Side-chain swaps in a minibinder against a TusA family sulfurtransferase

The target, an alphaproteobacterial TusA family sulfurtransferase or one domain of it: MQYRFGTSSKESSIVENIADQFLDITSLVCPMTFVRTKLAIERLNSGQTLEVRMNYGEPSRNVPASLREHGYIVADLQPENPASPDGVQRLLVKKP

The starting binder, of 82 residues: SRRLREIIDVAEEVIEMLREGKVDPRSAAIAVEVLLEALGVDERVIREFRRVIRERRDERELREYLIRILRRLLRRARREAQ

Folding the sequences together gives this model.
């Protein structure tokens, strides 16, 4: 997956990010989606990254927003399958 | 139910992380508040929880307090799951 972190909107990342940890929250419902993600990030060291796989909808709206509110560095969401923009989403989060 | 099982699993994980020093207590408090809300505890309990988190400065005291709250939360969740 390639991710963008608040850079120029015209620039696409050509570097595939390899996250330090991975979390799949597609089997969870809110608010446990946020809690599980936050705990996974807390296990990281500063500067490390977590890739999160989540369902489209309430999780993809709330998890990134809540993480940004708590000071994490959060990339733009990317659909796992580009042909299905409302399918499963991937997110890269960096612990500051 | 599945919701109660997830609450139990998360609470157990937070206790372990607090005991091992692998989570900042103030960050853990955010998770604990969500768990309390998910269990539907009385709002007065949540207000008292917020007050304690806001007023205590000693991380060791916060960690111990959070573990106590989580254990009470677990006892309630386990009873409701039966």
């Amino acid at each position: 997956m390639q991710y963008r972190f608040g850079t120029s909107s015209k620039e696409s990342s050509i570097v595939e990010n390899i996250a330090d940890q991975f979390l799949d929250i597609t089997s969870l419902v809110c608010p446990m989606t946020f809690v599980r993600t936050k705990l996974a990030i807390e296990r990281l060291n500063s500067g490390q990254t977590l890739e999160v796989r989540m369902n489209y909808g309430e999780p993809s709206r709330n998890v990134p927003a809540s993480l940004r509110e708590h000071g994490y560095i959060v990339a733009d969401l990317q659909p796992e399958n580009p042909a299905s923009p409302d399918g499963v989403q991937r997110l890269l989060v960096k612990k500051p | 139910s599945r919701r109660l099982r997830e609450i139990i699993d998360v609470a157990e994980e937070v206790i372990e992380m607090l005991r091992e020093g692998k989570v900042d207590p103030r960050s853990a408090a955010i998770a604990v508040e969500v768990l309390l809300e998910a269990l539907g505890v009385d709002e007065r309990v949540i207000r008292e929880f917020r007050r304690v988190i806001r007023e205590r400065r000693d991380e060791r005291e916060l960690r111990e307090y959070l573990i106590r709250i989580l254990r009470r939360l677990l006892r309630r969740a386990r009873r409701e799951a039966q």

The target site comprises Met32, Phe34, Val35, Arg36, Lys38, Leu39, Glu42, Arg43 and His70 in helices, and Ser27, Leu28, Val29, Pro31 and Tyr72 in loops. The binder meets it with its first two helices and the loop between them. All structures and effects on binding described here come from computation, not experiment. Each mutant is built from and compared with the reference, the best design so far, which only an improved mutant replaces.

1. Per the model, V23I with V34H probably enhances recognition of the target. In the binder's loop, Ile23 lies against target Glu42 as valine did. In helix 2, His34 keeps valine's contacts with target Pro31 and Val35 and adds Phe34, plausibly because a ring reaches farther. Binder Glu13 and Ala38 also gain contact with target Leu39 and Pro31, respectively. Neither swap can be credited alone, and both enter the reference.

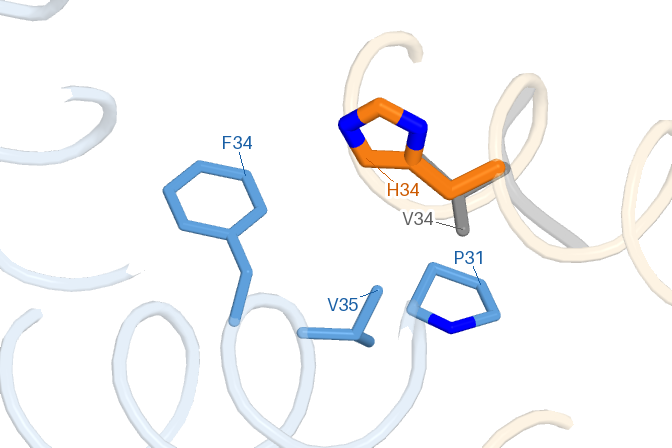
V34H beside target Pro31, Phe34 and Val35, with the old side chain gray, the new one orange and target residues blue. In every panel, a dashed line is a polar contact in that particular model; some don't hold up in repeat predictions, and the text doesn't count them.

2. Against the reference, E13W with L35M is predicted to make a far poorer binder. Binder Glu13, in helix 1, forms salt bridges with target Arg36 and Arg43, while binder Leu35, in helix 2, rests on target Met32. The mutant cannot be placed with confidence. Trading an acid for a bulky neutral ring beside these arginines is a plausible cause.

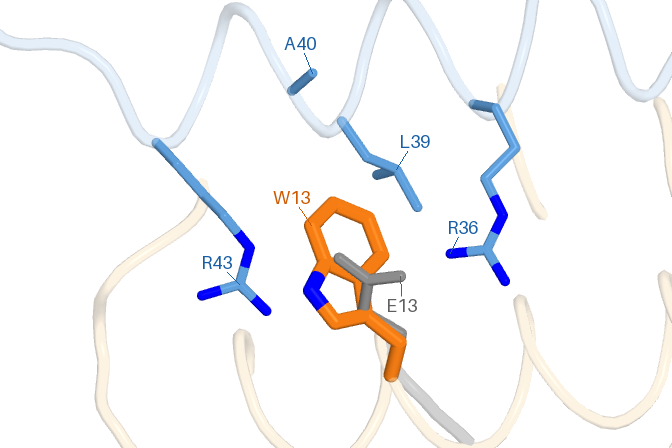
E13W laid onto the earlier design's pose, with target Arg36, Leu39, Ala40 and Arg43.

3. With V10M and E13T, the binder is expected to bind much less tightly. Its Val10, in helix 1, ordinarily packs against target Met32 and Arg36, but no reliable pose emerges here. Threonine, like tryptophan, cannot form the salt bridges at position 13, although the longer methionine may also crowd the interface.

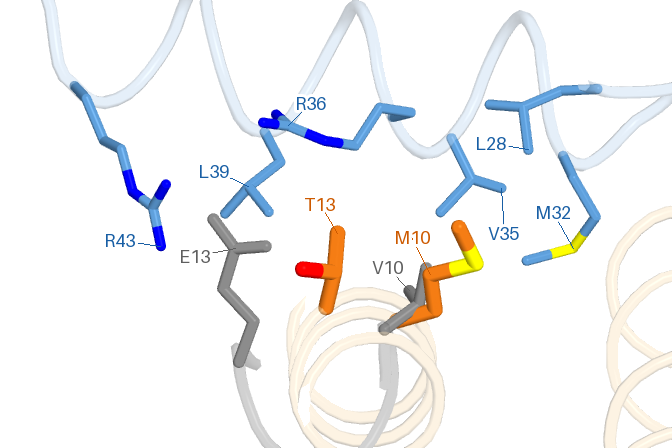
V10M and E13T with target Leu28, Met32, Val35, Arg36, Leu39 and Arg43.

4. In the event of I7T and S27Y, predicted affinity falls steeply, and the binding arrangement becomes uncertain. Binder Ile7, in helix 1, only grazes target Met32, whereas binder Ser27, in helix 2, hydrogen-bonds to target Lys38 and Glu42. Tyrosine retains a hydroxyl but may hold it too far out to serve those partners.

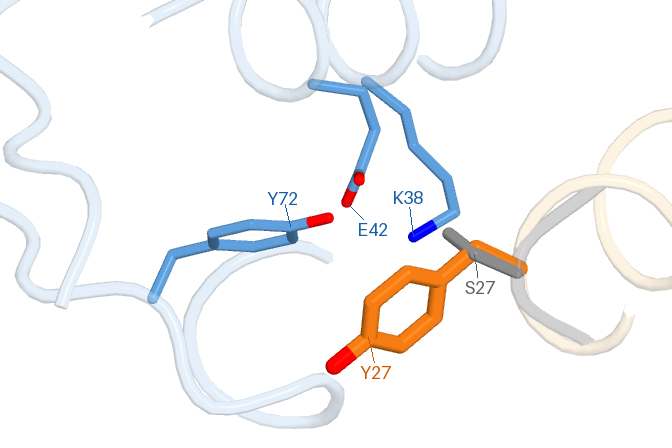
S27Y laid onto the earlier design's pose, with target Lys38, Glu42 and Tyr72.

5. Per the model, R3E with E13D probably strengthens recognition. Early in the binder's helix 1, Arg3 hydrogen-bonds to the backbone of target Cys30, whereas Glu3 finds no steady partner. Binder Asp13 gives up glutamate's packing on target Leu39 and Arg43 but keeps the salt bridges to Arg36 and Arg43, so a shorter acid appears sufficient. Binder Met17 gains contact with target Glu42. The contacts do not clearly explain the gain; both swaps are carried forward.

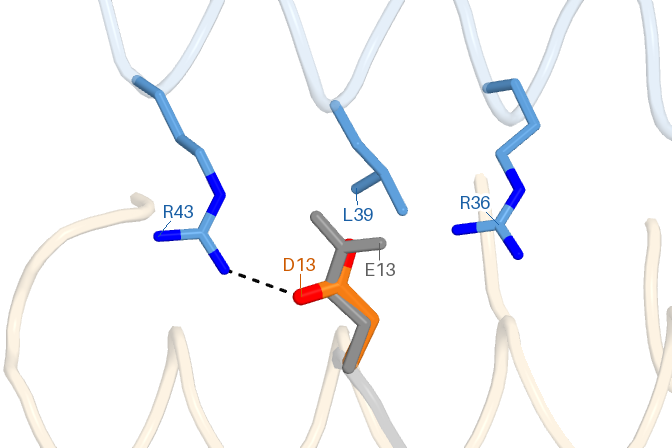
E13D with target Arg36, Leu39 and Arg43.

6. Against the reference, E20D with A38K is predicted to give a much poorer binder, with no trustworthy pose. Binder Glu20, in helix 1, merely brushes target Arg43, while Ala38, in the binder's helix 2, sits on target Pro31. A long, charged lysine may suit that nonpolar contact less well than a methyl group.

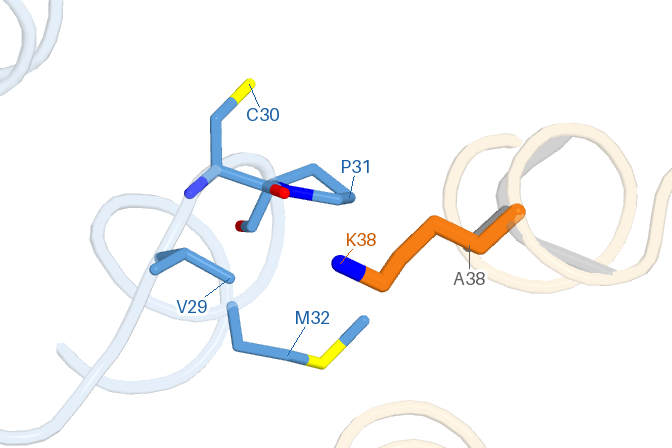
A38K laid onto the earlier design's pose, with target Val29, Cys30, Pro31 and Met32.

7. With V14W and I30D, the binder is expected to bind less tightly. In its helix 1, Trp14 keeps valine's contact with target Leu39 and adds Lys38, while binder Met17 loses Leu39. In helix 2, Ile30 packs on target Phe34, Lys38 and His70; Asp30 retains only His70, now with a hydrogen bond. Binder Asp13 and Leu35 gain some packing, but the lost nonpolar contacts may matter more.

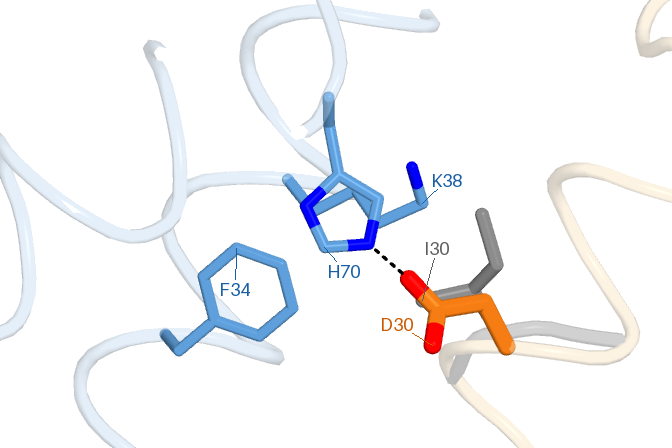
I30D with target Phe34, Lys38 and His70.

8. In the event of E6Y and H34M, affinity will probably drop sharply. Binder Glu6, in helix 1, lies on target Leu28 and Met32 and pairs with Arg36, while binder His34 covers target Pro31, Phe34 and Val35. The model finds no convincing placement for the mutant. Tyrosine may be too bulky, or methionine a poor substitute for the ring.

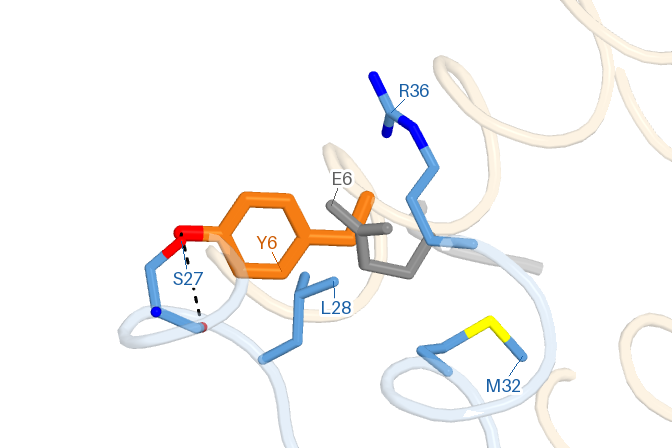
E6Y with target Ser27, Leu28, Met32 and Arg36.

9. Per the model, V10Y with I30S probably impairs recognition severely, leaving the pose unresolved. Tyrosine enlarges the binder's compact contact with target Met32 and Arg36, while serine shrinks the side chain covering target Phe34, Lys38 and His70. Either could be responsible, and the pattern echoes both V10M and I30D.

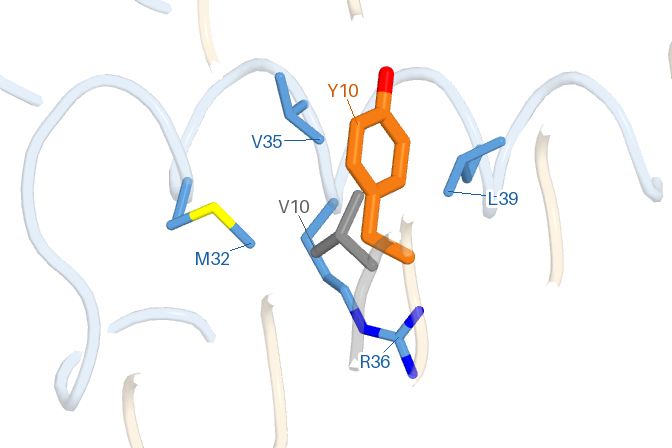
V10Y with target Met32, Val35, Arg36 and Leu39.

10. Against the reference, E6Q with I7L is predicted to yield a better binder. Binder Gln6 surrenders the salt bridge to target Arg36, keeps the packing on Leu28 and Met32, and hydrogen-bonds to the backbone of target Ser27 and Val29. An amide can donate hydrogen bonds where a carboxylate cannot, which may explain the gain, though the swaps are not tested separately. Binder Leu7, like isoleucine, only skims target Met32. Binder Val10 and Asp13 gain contact with target Val35 and Leu39, respectively, while binder Leu35 leaves Met32. Both swaps join the reference.

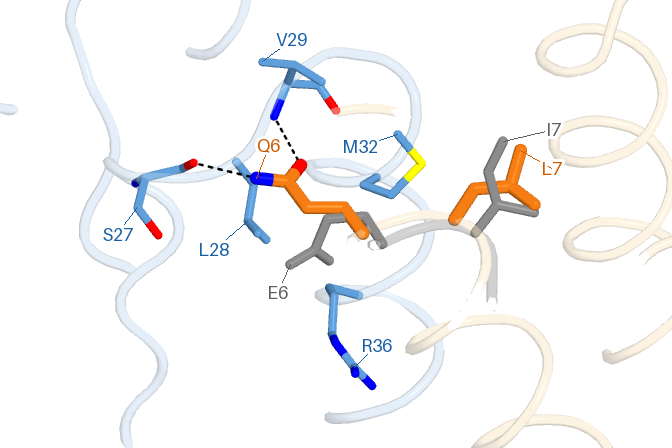
E6Q and I7L with target Ser27, Leu28, Val29, Met32 and Arg36.

11. With R2Q and E3R, the binder is expected to bind about as tightly as before. Its Gln2 preserves arginine's hydrogen bond to the backbone of target Ser27. Binder Glu3 by now rests on target Val29; Arg3 does likewise and regains the bond to the target's Cys30 backbone. This end of helix 1 seems tolerant of long polar side chains. The reference stands.

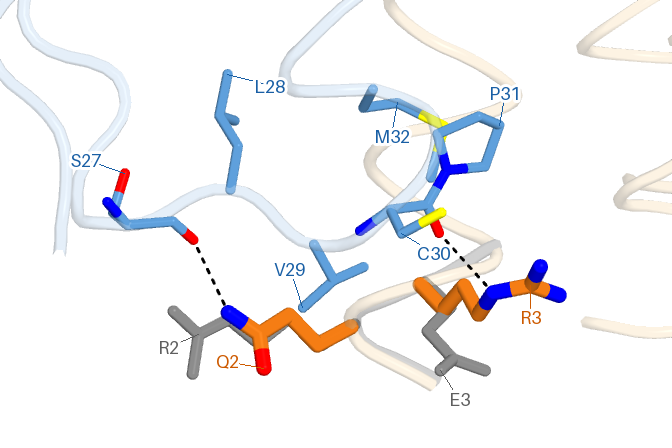
E3R and R2Q with target Ser27, Leu28, Val29, Cys30, Pro31 and Met32.

12. In the event of I23W and A31K, affinity will probably decrease greatly, and no dependable pose is found. Binder Ile23 lies against target Glu42, and Ala31, in the binder's helix 2, just reaches target Val35. Both swaps add bulk, and the lysine may also force a charge against nonpolar surface.

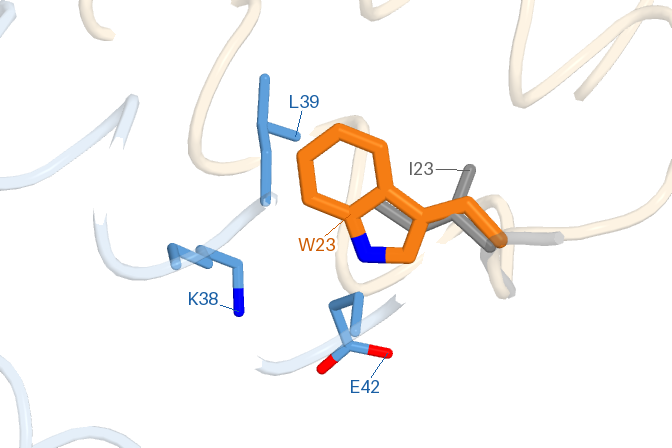
I23W laid onto the earlier design's pose, with target Lys38, Leu39 and Glu42.

13. Per the model, I23K with I30L probably weakens recognition drastically. Binder Lys23 might in principle pair with target Glu42, and Leu30 keeps a hydrophobic group for target Phe34, Lys38 and His70, yet the mutant has no confident placement. The earlier contacts do not settle why, though isoleucine's branched shape may matter at either position.

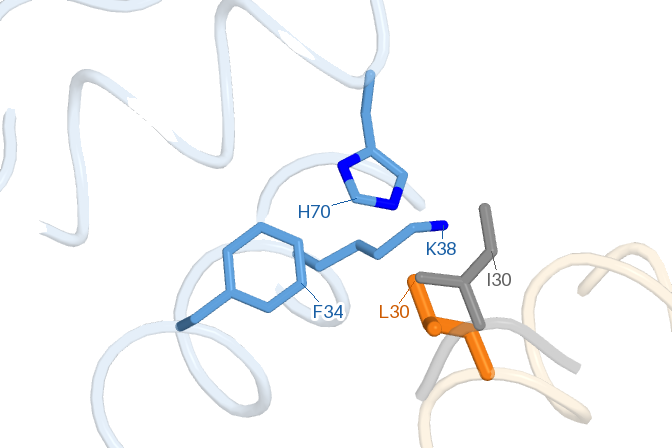
I30L with target Phe34, Lys38 and His70.

14. Against the reference, M17I with S27R is predicted to leave a far poorer binder. In its helix 1, Ile17 keeps methionine's contacts with target Leu39 and Arg43 but loses Glu42. Binder Arg27 forms a salt bridge with target Glu42 and hydrogen-bonds to Tyr72 and the His70 backbone, but brings positive charge close to Lys38, formerly serine's partner. Binder Asp13 loses its hold on target Arg43 and Leu39. Repulsion and these losses plausibly outweigh the new bonds.

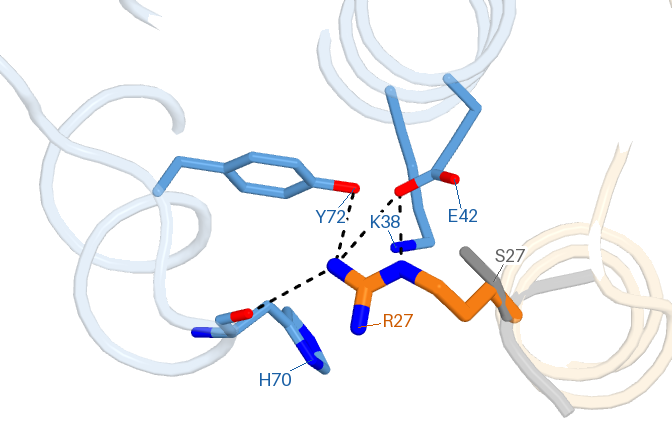
S27R with target Lys38, Glu42, His70 and Tyr72.

15. With R2H and A38L, the binder is expected to bind far less tightly. Its His2 loses arginine's backbone hydrogen bond to target Ser27, and its Leu38 only grazes target Pro31 and Met32, where alanine packed on Pro31. Binder Gln6 loses its backbone bonds and Glu3 leaves target Val29, although binder Asp9 gains a salt bridge to target Arg36 and Leu35 returns to Met32. Either swap may have shifted the binder off the target loop.

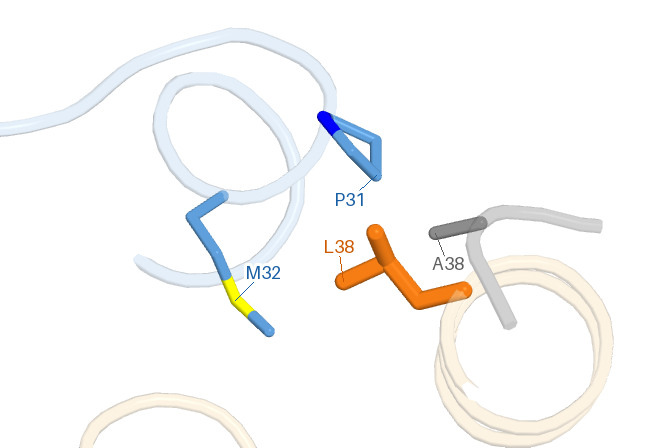
A38L with target Pro31 and Met32.

16. In the event of Q6N and A31R, predicted affinity declines steeply, and the pose is again in doubt. Asparagine keeps the binder's amide but may be too short to reach the backbone of target Ser27 and Val29. Arginine, like lysine earlier, puts a long cation where alanine approaches target Val35.

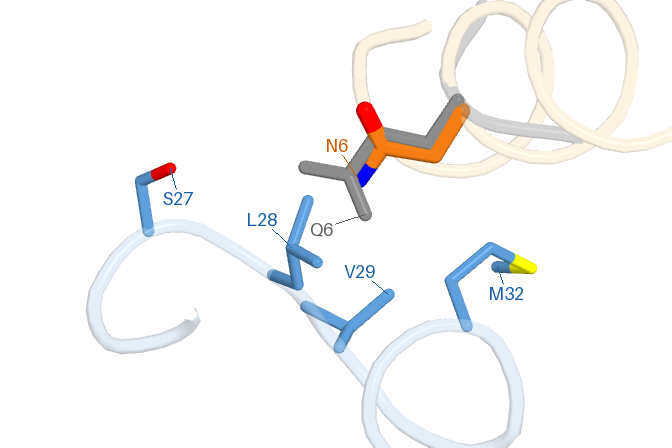
Q6N laid onto the earlier design's pose, with target Ser27, Leu28, Val29 and Met32.

The best design overall is mutant 10, which carries R3E, E6Q, I7L, E13D, V23I and V34H. Its modelled interface is confident, and it is predicted to bind far better than the starting design.

Its sequence: SRELRQLIDVAEDVIEMLREGKIDPRSAAIAVEHLLEALGVDERVIREFRRVIRERRDERELREYLIRILRRLLRRARREAQ

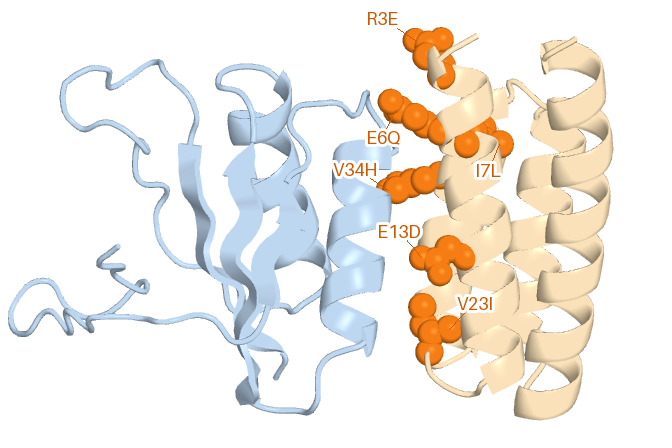
The final complex, with the target pale blue, the binder pale orange and side chains that differ from the start as orange spheres.

Because the swaps come in pairs, preferences at single positions remain inferences. Along the binder's helix 1, the predictions favor long polar side chains at 2 and 3, glutamine at 6 for the backbone of the target loop, and an acid at 13 for target Arg36 and Arg43. They also favor compact valines at 10 and 14 and methionine at 17, which together cover target Met32, Val35 and Leu39.

In the binder's loop and helix 2, they favor isoleucine at 23 against target Glu42, a small hydroxyl at 27 for Lys38 and Glu42, isoleucine at 30 and histidine at 34 around target Phe34, and alanine at 31 and 38 facing target Val35 and Pro31. They argue against removing the charge at binder position 13, enlarging 10, 14, 27, 31 or 38, making 30 polar, or placing a cation beside target Lys38.